# Mutational analysis of a minibinder against a putative redox protein

The target, a putative redox protein from Armatimonas or possibly one domain of it, has the sequence: MIEIAARYEGKTKCQLTHPEGMVLQTDTPKELGGDAAAFSPTDLVASGLVTCILTTIALWGERRQLDLVGMSATVVKEMSTTANRIGRLAVTVTVPAALVPEGLRPRLEAIGHRCPVHASLHPEIEAPIIYQYV

The starting design is a 94-residue minibinder: NVLSREESIARFRELGERAYEELAAKISSEAERARLQKIIDSHVRQMVRGVEGDSVWLVRQAVEDLNEDYLPDSPELQAQFMAGERNVAARVAQ

Structure prediction before any mutation:
Amino acid sequence: MIEIAARYEGKTKCQLTHPEGMVLQTDTPKELGGDAAAFSPTDLVASGLVTCILTTIALWGERRQLDLVGMSATVVKEMSTTANRIGRLAVTVTVPAALVPEGLRPRLEAIGHRCPVHASLHPEIEAPIIYQYV
Amino acid sequence: NVLSREESIARFRELGERAYEELAAKISSEAERARLQKIIDSHVRQMVRGVEGDSVWLVRQAVEDLNEDYLPDSPELQAQFMAGERNVAARVAQ
């Protein structure tokens, strides 16, 4: 069990403290009255998804003696226009082609869909994952 | 019926040894046997870490990946790894 503390510090800013001592700051976008001085709460959701996908793939690679250092990804966050939530989190994973033989690529892509953050999203959130081998 | 953490760890290590023995019997290359040993050990290590941390998700991930990638023709071993995972889930749920 992990307990994360959050403190409201005014002006739409919060501080998060992890039990291990790590600290994160959040803010809100300017259109919501913030300064965009840090990741917003919904930016952290998007960030959790994209890093979970990368980590899940990387750990699968490690278990089969495949070093995926150099793999990267982007996530595009779109807010819903009909509900008070994120509507879409579109992830693009970029994999150096030399790191992954063609025969393993379908398996790598299946593994990326198994990350726990992806599985935790509201089912109406569109969360596509697209892979590019460069 | 429900195994302790220590019993679950010992069971996954035993199953890993059996998986290596079954797969390595079909491999003549010493280098490929060594690679297989590292692969199986890495999967079992994640299962062990999952047991130690009460993380059913970590155990499930390693069991599914090992079964699907390396044990497609070994249904008895697959079932025993899956039973080990279910035992962890039952213990954590208590």

The site is mostly helical. Target R63, R64, R107 and R114 supply positive charge, near the hydrophobic L59, W60 and P116, and the binder meets them with its second and third helices. All structures and binding changes described here are computed, not measured in the laboratory. Each design is compared with the baseline, the best design up to that point.

## 1. Position 31

The first mutation is A to E at position 31, a second-helix residue with no steady target contact. Predicted binding is essentially unchanged. The glutamate also stays clear of the target, and although binder D69 stops packing against target R107, the starting design remains the baseline.

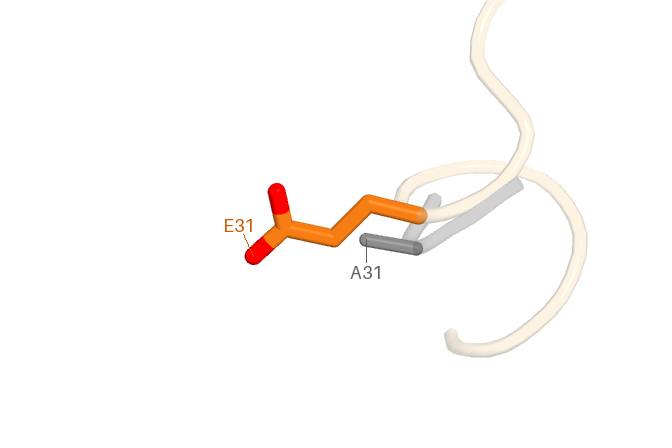
A to E at position 31, with the old side chain gray and the new one orange; target residues, blue in close-ups, are too distant to appear. Dashes in these pictures mark polar contacts in a single prediction; only those that persist from model to model count as bonds in the text.

## 2. Position 22

In the first helix, away from the interface, the binder changes from E to A at position 22. Predicted binding stays about level. Alanine makes no target contact either, and the mutation is not kept.

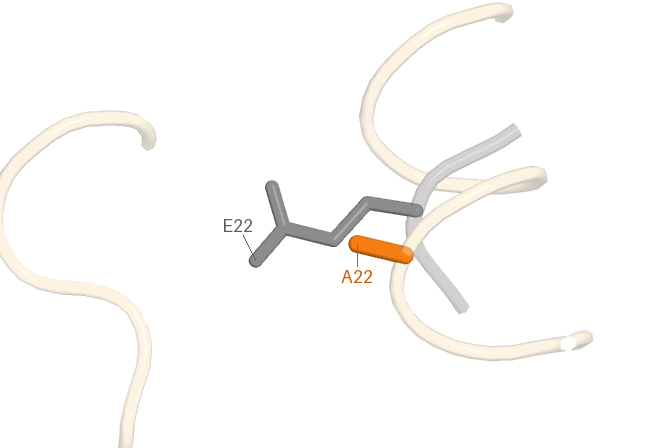
E to A at position 22, with no target residue close enough to draw.

## 3. Positions 35 and 42

This design combines R to F at position 35 with S to M at position 42, both in the second helix. R35 hydrogen-bonds to the backbone of target R64, and S42 packs against target R63. Predicted binding is greatly reduced, and the binder cannot be placed reliably. Hydrophobic side chains may suit this polar edge poorly, but the two effects cannot be separated.

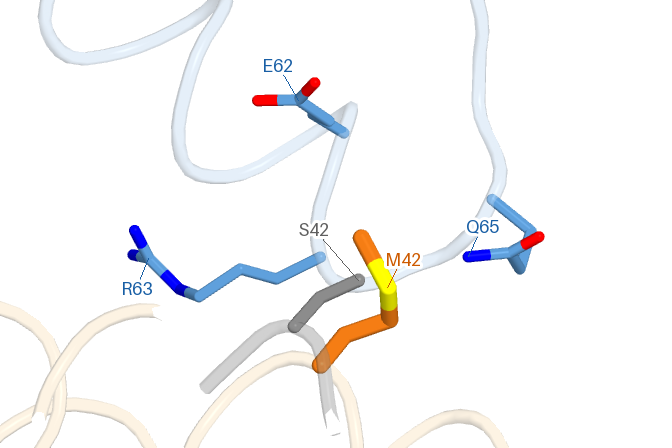
S to M at position 42, with target E62, R63 and Q65.

## 4. Positions 69 and 74

Next come D to S at position 69 and S to D at position 74. D69, in the third helix, hydrogen-bonds to target W60, forms salt bridges with R64 and R107, and packs against R107. S74 sits in a loop without steady target contact.

Predicted binding is improved, and this design becomes the baseline. S69 hydrogen-bonds to target R64 and R107, while D74 stays off the interface. Binder D65 gains a salt bridge to R64 and packing against R63, although R35, I39 and Q61 lose contacts. A neutral serine may let D65 engage the arginines better, but neither mutation is tested alone.

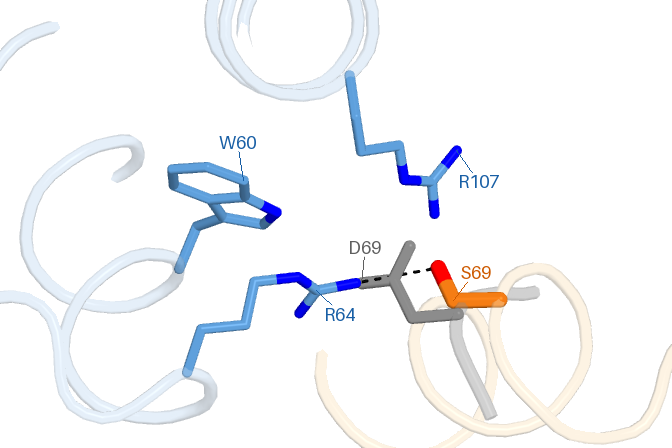
D to S at position 69, with target W60, R64 and R107.

## 5. Position 68

The mutation is E to N at position 68, where the third-helix glutamate forms salt bridges with target R107 and R114. It is predicted to impair binding severely, leaving no dependable model of the complex. Asparagine probably lacks both the charge and the reach to pair with these arginines.

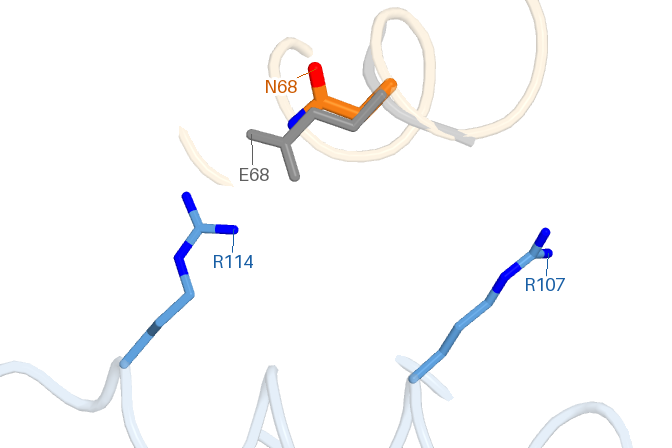
E to N at position 68, with target R107 and R114.

## 6. Positions 65 and 69

Two third-helix residues change, D to Q at position 65 and S to N at position 69. D65 forms salt bridges with target R63, R64 and R107, and S69 hydrogen-bonds to R64 and R107. Predicted binding falls sharply, and the binder's placement becomes uncertain. Removing a charge from among the arginines is a plausible cause, though N69 may contribute.

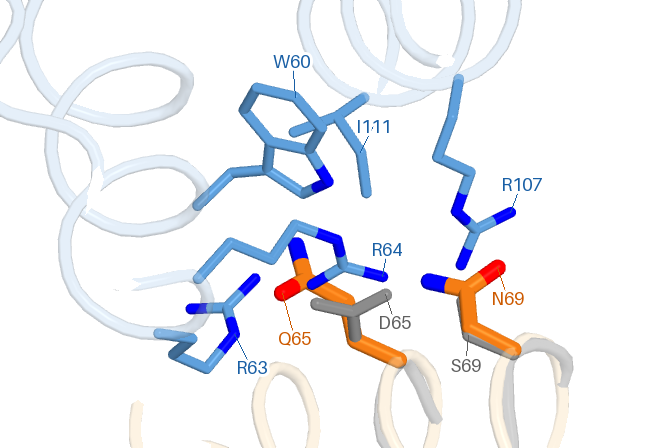
D to Q at position 65 and S to N at position 69, laid onto the baseline pose, with target W60, R63, R64, R107 and I111.

## 7. Position 61

The third helix changes from Q to M at position 61, where glutamine only grazes target T56, L59 and R63. Predicted binding is improved, making this the new baseline. M61 packs against target L59, as binder W57 now does, and binder Q46 gains hydrogen bonds to target E62 and the L59 backbone. A flexible, nonpolar side chain probably suits the leucine surface better than an amide.

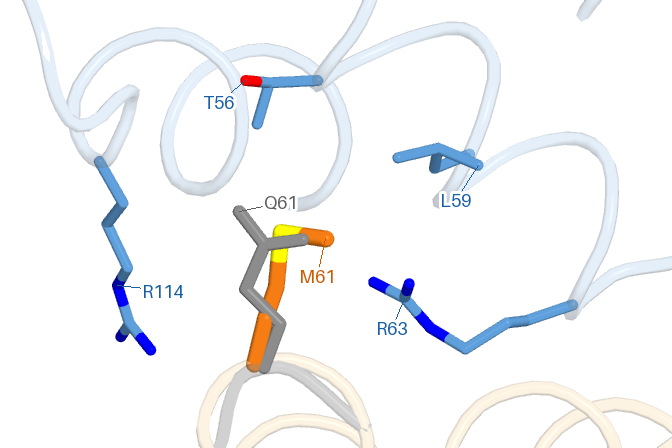
Q to M at position 61, with target T56, L59, R63 and R114.

## 8. Positions 65 and 68

This design pairs D to L at position 65 with E to F at position 68. Between them, the original acids form salt bridges with target R63, R64, R107 and R114. Predicted binding is greatly reduced, and no reliable arrangement emerges. Nonpolar replacements presumably leave the arginines without charge partners.

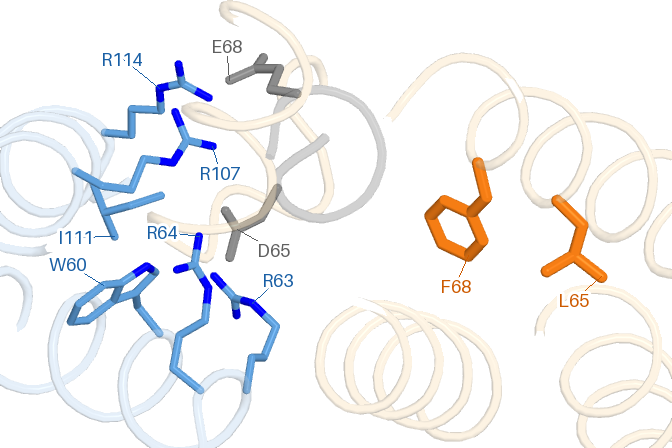
D to L at position 65 and E to F at position 68, laid onto the baseline pose, with target W60, R63, R64, R107, I111 and R114.

## 9. Position 61

The mutation M to W at position 61 replaces the methionine lying against target L59. It is predicted to impair binding severely. Yet W61 packs against target T56, L59, C115 and P116, and binder Q46 gains packing against L59. These contacts do not explain the loss, although the rigid ring may be too bulky for the helices to seat well.

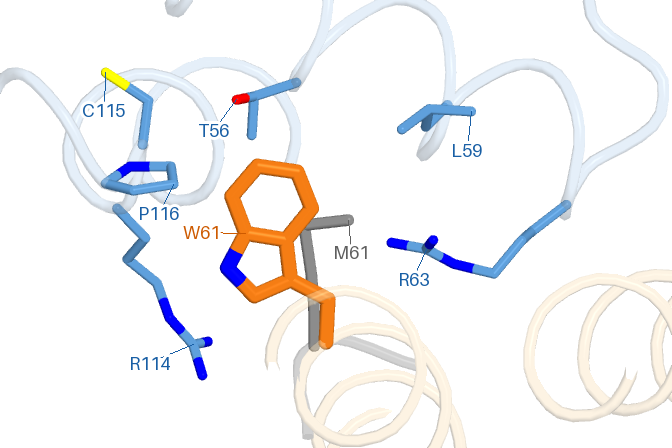
M to W at position 61, with target T56, L59, R63, R114, C115 and P116.

## 10. Position 42

Here the mutation is S to I at position 42. The serine now hydrogen-bonds to target Q65 as well as packing against R63. Predicted binding is reduced. I42 packs against target E62, R63 and Q65 but loses the hydrogen bond, suggesting that a small hydroxyl side chain fits this polar spot better.

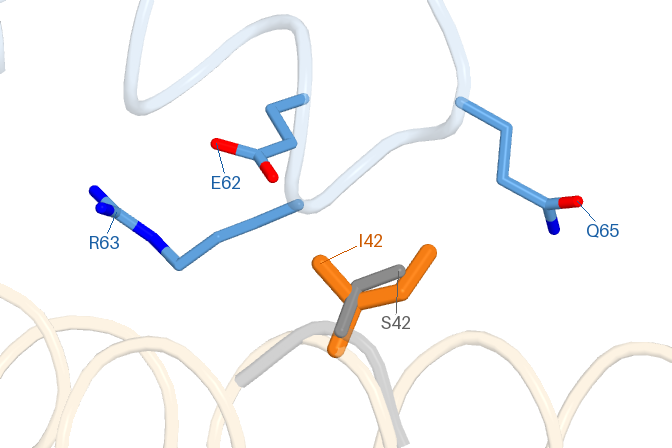
S to I at position 42, with target E62, R63 and Q65.

## 11. Position 35

The binder changes from R to N at position 35, where arginine now only brushes target R64 and Q65. Predicted binding is about the same, and the baseline stands. N35 has no steady target contact, so the arginine apparently contributes little here.

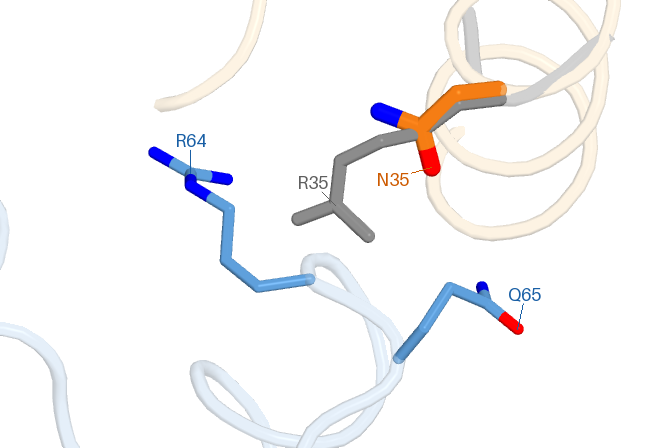
R to N at position 35, with target R64 and Q65.

## 12. Positions 38 and 68

The mutations are K to E at position 38 and E to D at position 68. K38, in the second helix, packs against target Q65 and makes a backbone hydrogen bond with it, while E68 pairs with target R107 and R114. Predicted binding is reduced. E38 scarcely reaches Q65, and D68 keeps only the R107 salt bridge. Either loss could be responsible.

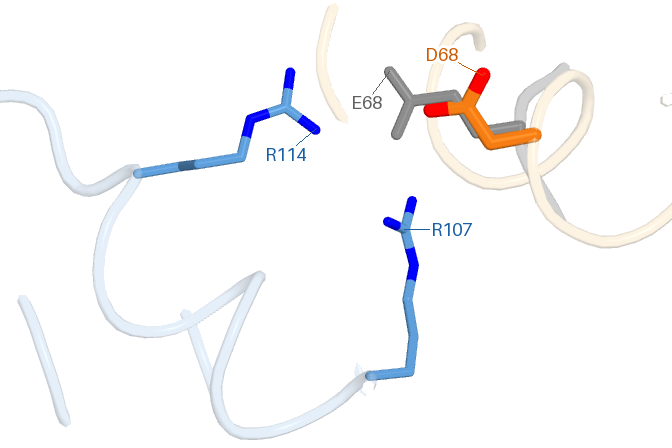
E to D at position 68, with target R107 and R114.

## 13. Positions 42 and 58

This design joins S to Q at position 42 with L to V at position 58. S42 contacts target R63 and Q65, while L58, in the third helix, lightly touches target L59. The pair is predicted to impair binding.

Q42 packs against target E62 and R63 and hydrogen-bonds to E62 instead of Q65. V58 makes no steady contact, and binder W57 loses its packing against L59 as Q46 gains some. The result fits a preference for serine at 42, but V58 may share the cost.

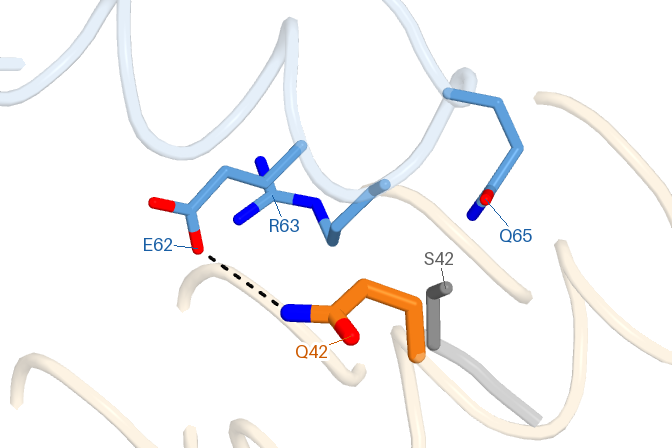
S to Q at position 42, with target E62, R63 and Q65.

## 14. Position 61

The mutation M to I at position 61 exchanges the residue packed against target L59 for a branched one. Predicted binding is effectively unchanged, and methionine is retained. I61 packs against target R114 instead, and binder D65 gains contact with target I111. A medium-sized hydrophobic residue seems able to settle here in more than one way.

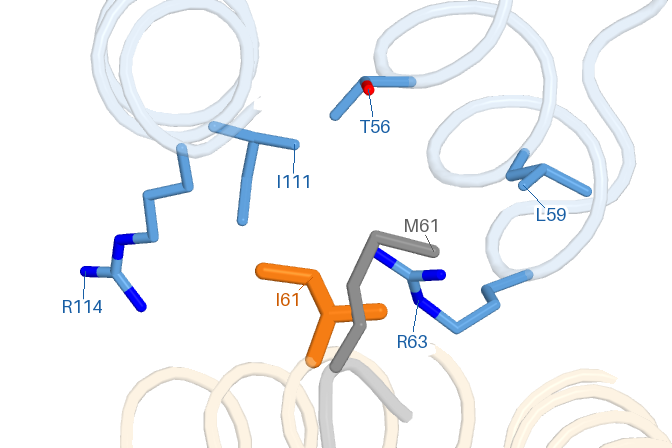
M to I at position 61, with target T56, L59, R63, I111 and R114.

## 15. Positions 49 and 65

Next are R to Y at position 49 and D to E at position 65. R49, in the second helix, forms a salt bridge with target E62, and D65 pairs with target R63, R64 and R107. Predicted binding drops steeply.

Y49 makes no steady contact. E65 keeps salt bridges to R64 and R107 and hydrogen-bonds to target W60, but leaves R63. Binder S69 loses its hydrogen bond to R107, while Y70 gains one to R64. The lost pairing with E62, the longer acid, or both may be responsible.

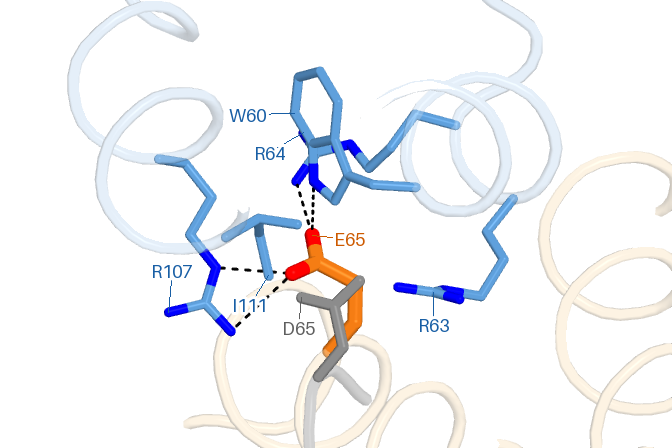
D to E at position 65, with target W60, R63, R64, R107 and I111.

## 16. Position 68

The mutation E to D at position 68 is now made alone, shortening the acid that spans target R107 and R114. Predicted binding is reduced. D68 pairs only with R107, so reach appears to matter as well as charge. This mutation could also account for the decline in design 12, leaving the effect of E38 unresolved.

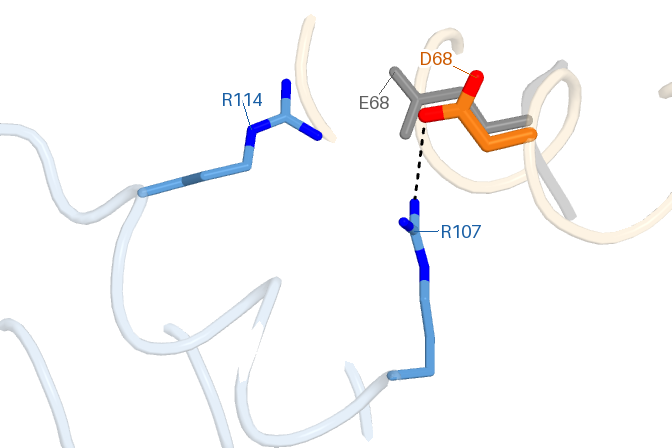
E to D at position 68, with target R107 and R114.

## 17. Position 65

The mutation D to S at position 65 replaces the partner of target R63, R64 and R107. It is predicted to impair binding severely. S65 packs against and hydrogen-bonds to R63, but the salt bridges are gone. New hydrogen bonds from binder W57 to the target R114 backbone and from Y70 to R64 apparently cannot replace them.

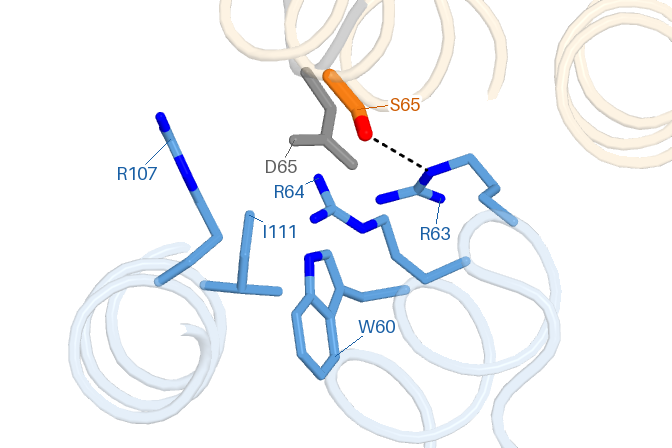
D to S at position 65, with target W60, R63, R64, R107 and I111.

## The resulting design and the requirements of the site

The best design is design 7, which carries Q to M at position 61, D to S at position 69 and S to D at position 74: NVLSREESIARFRELGERAYEELAAKISSEAERARLQKIIDSHVRQMVRGVEGDSVWLVRMAVEDLNESYLPDDPELQAQFMAGERNVAARVAQ

Its predicted binding is greatly improved over the start, and its interface is modelled with confidence.

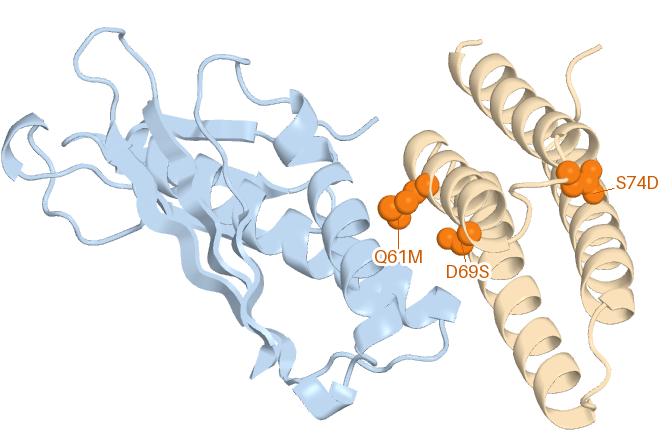
The final complex, with the target pale blue, the binder pale orange and the mutated side chains as orange spheres.

The predictions chiefly favor well-placed acids on the binder's third helix: aspartate at 65 for target R63, R64 and R107, and glutamate at 68 to reach both R107 and R114. Binder E64 also pairs with R114 but is untested. Not every position needs a charge, since serine at 69, introduced together with D74, is favored over aspartate.

At position 61 the predictions favor a medium-sized hydrophobic residue, either methionine, which joins binder W57 against target L59, or isoleucine. On the second helix they favor a small serine at 42 beside target Q65. Binder K38, H43, Q46, R49 and Y70 complete the interface, though none is varied alone, while the mutations tried singly at 22, 31 and 35 matter little.

The predictions disfavor removing the charge at 65 or 68, shortening the acid at 68, placing tryptophan at 61 and enlarging the side chain at 42.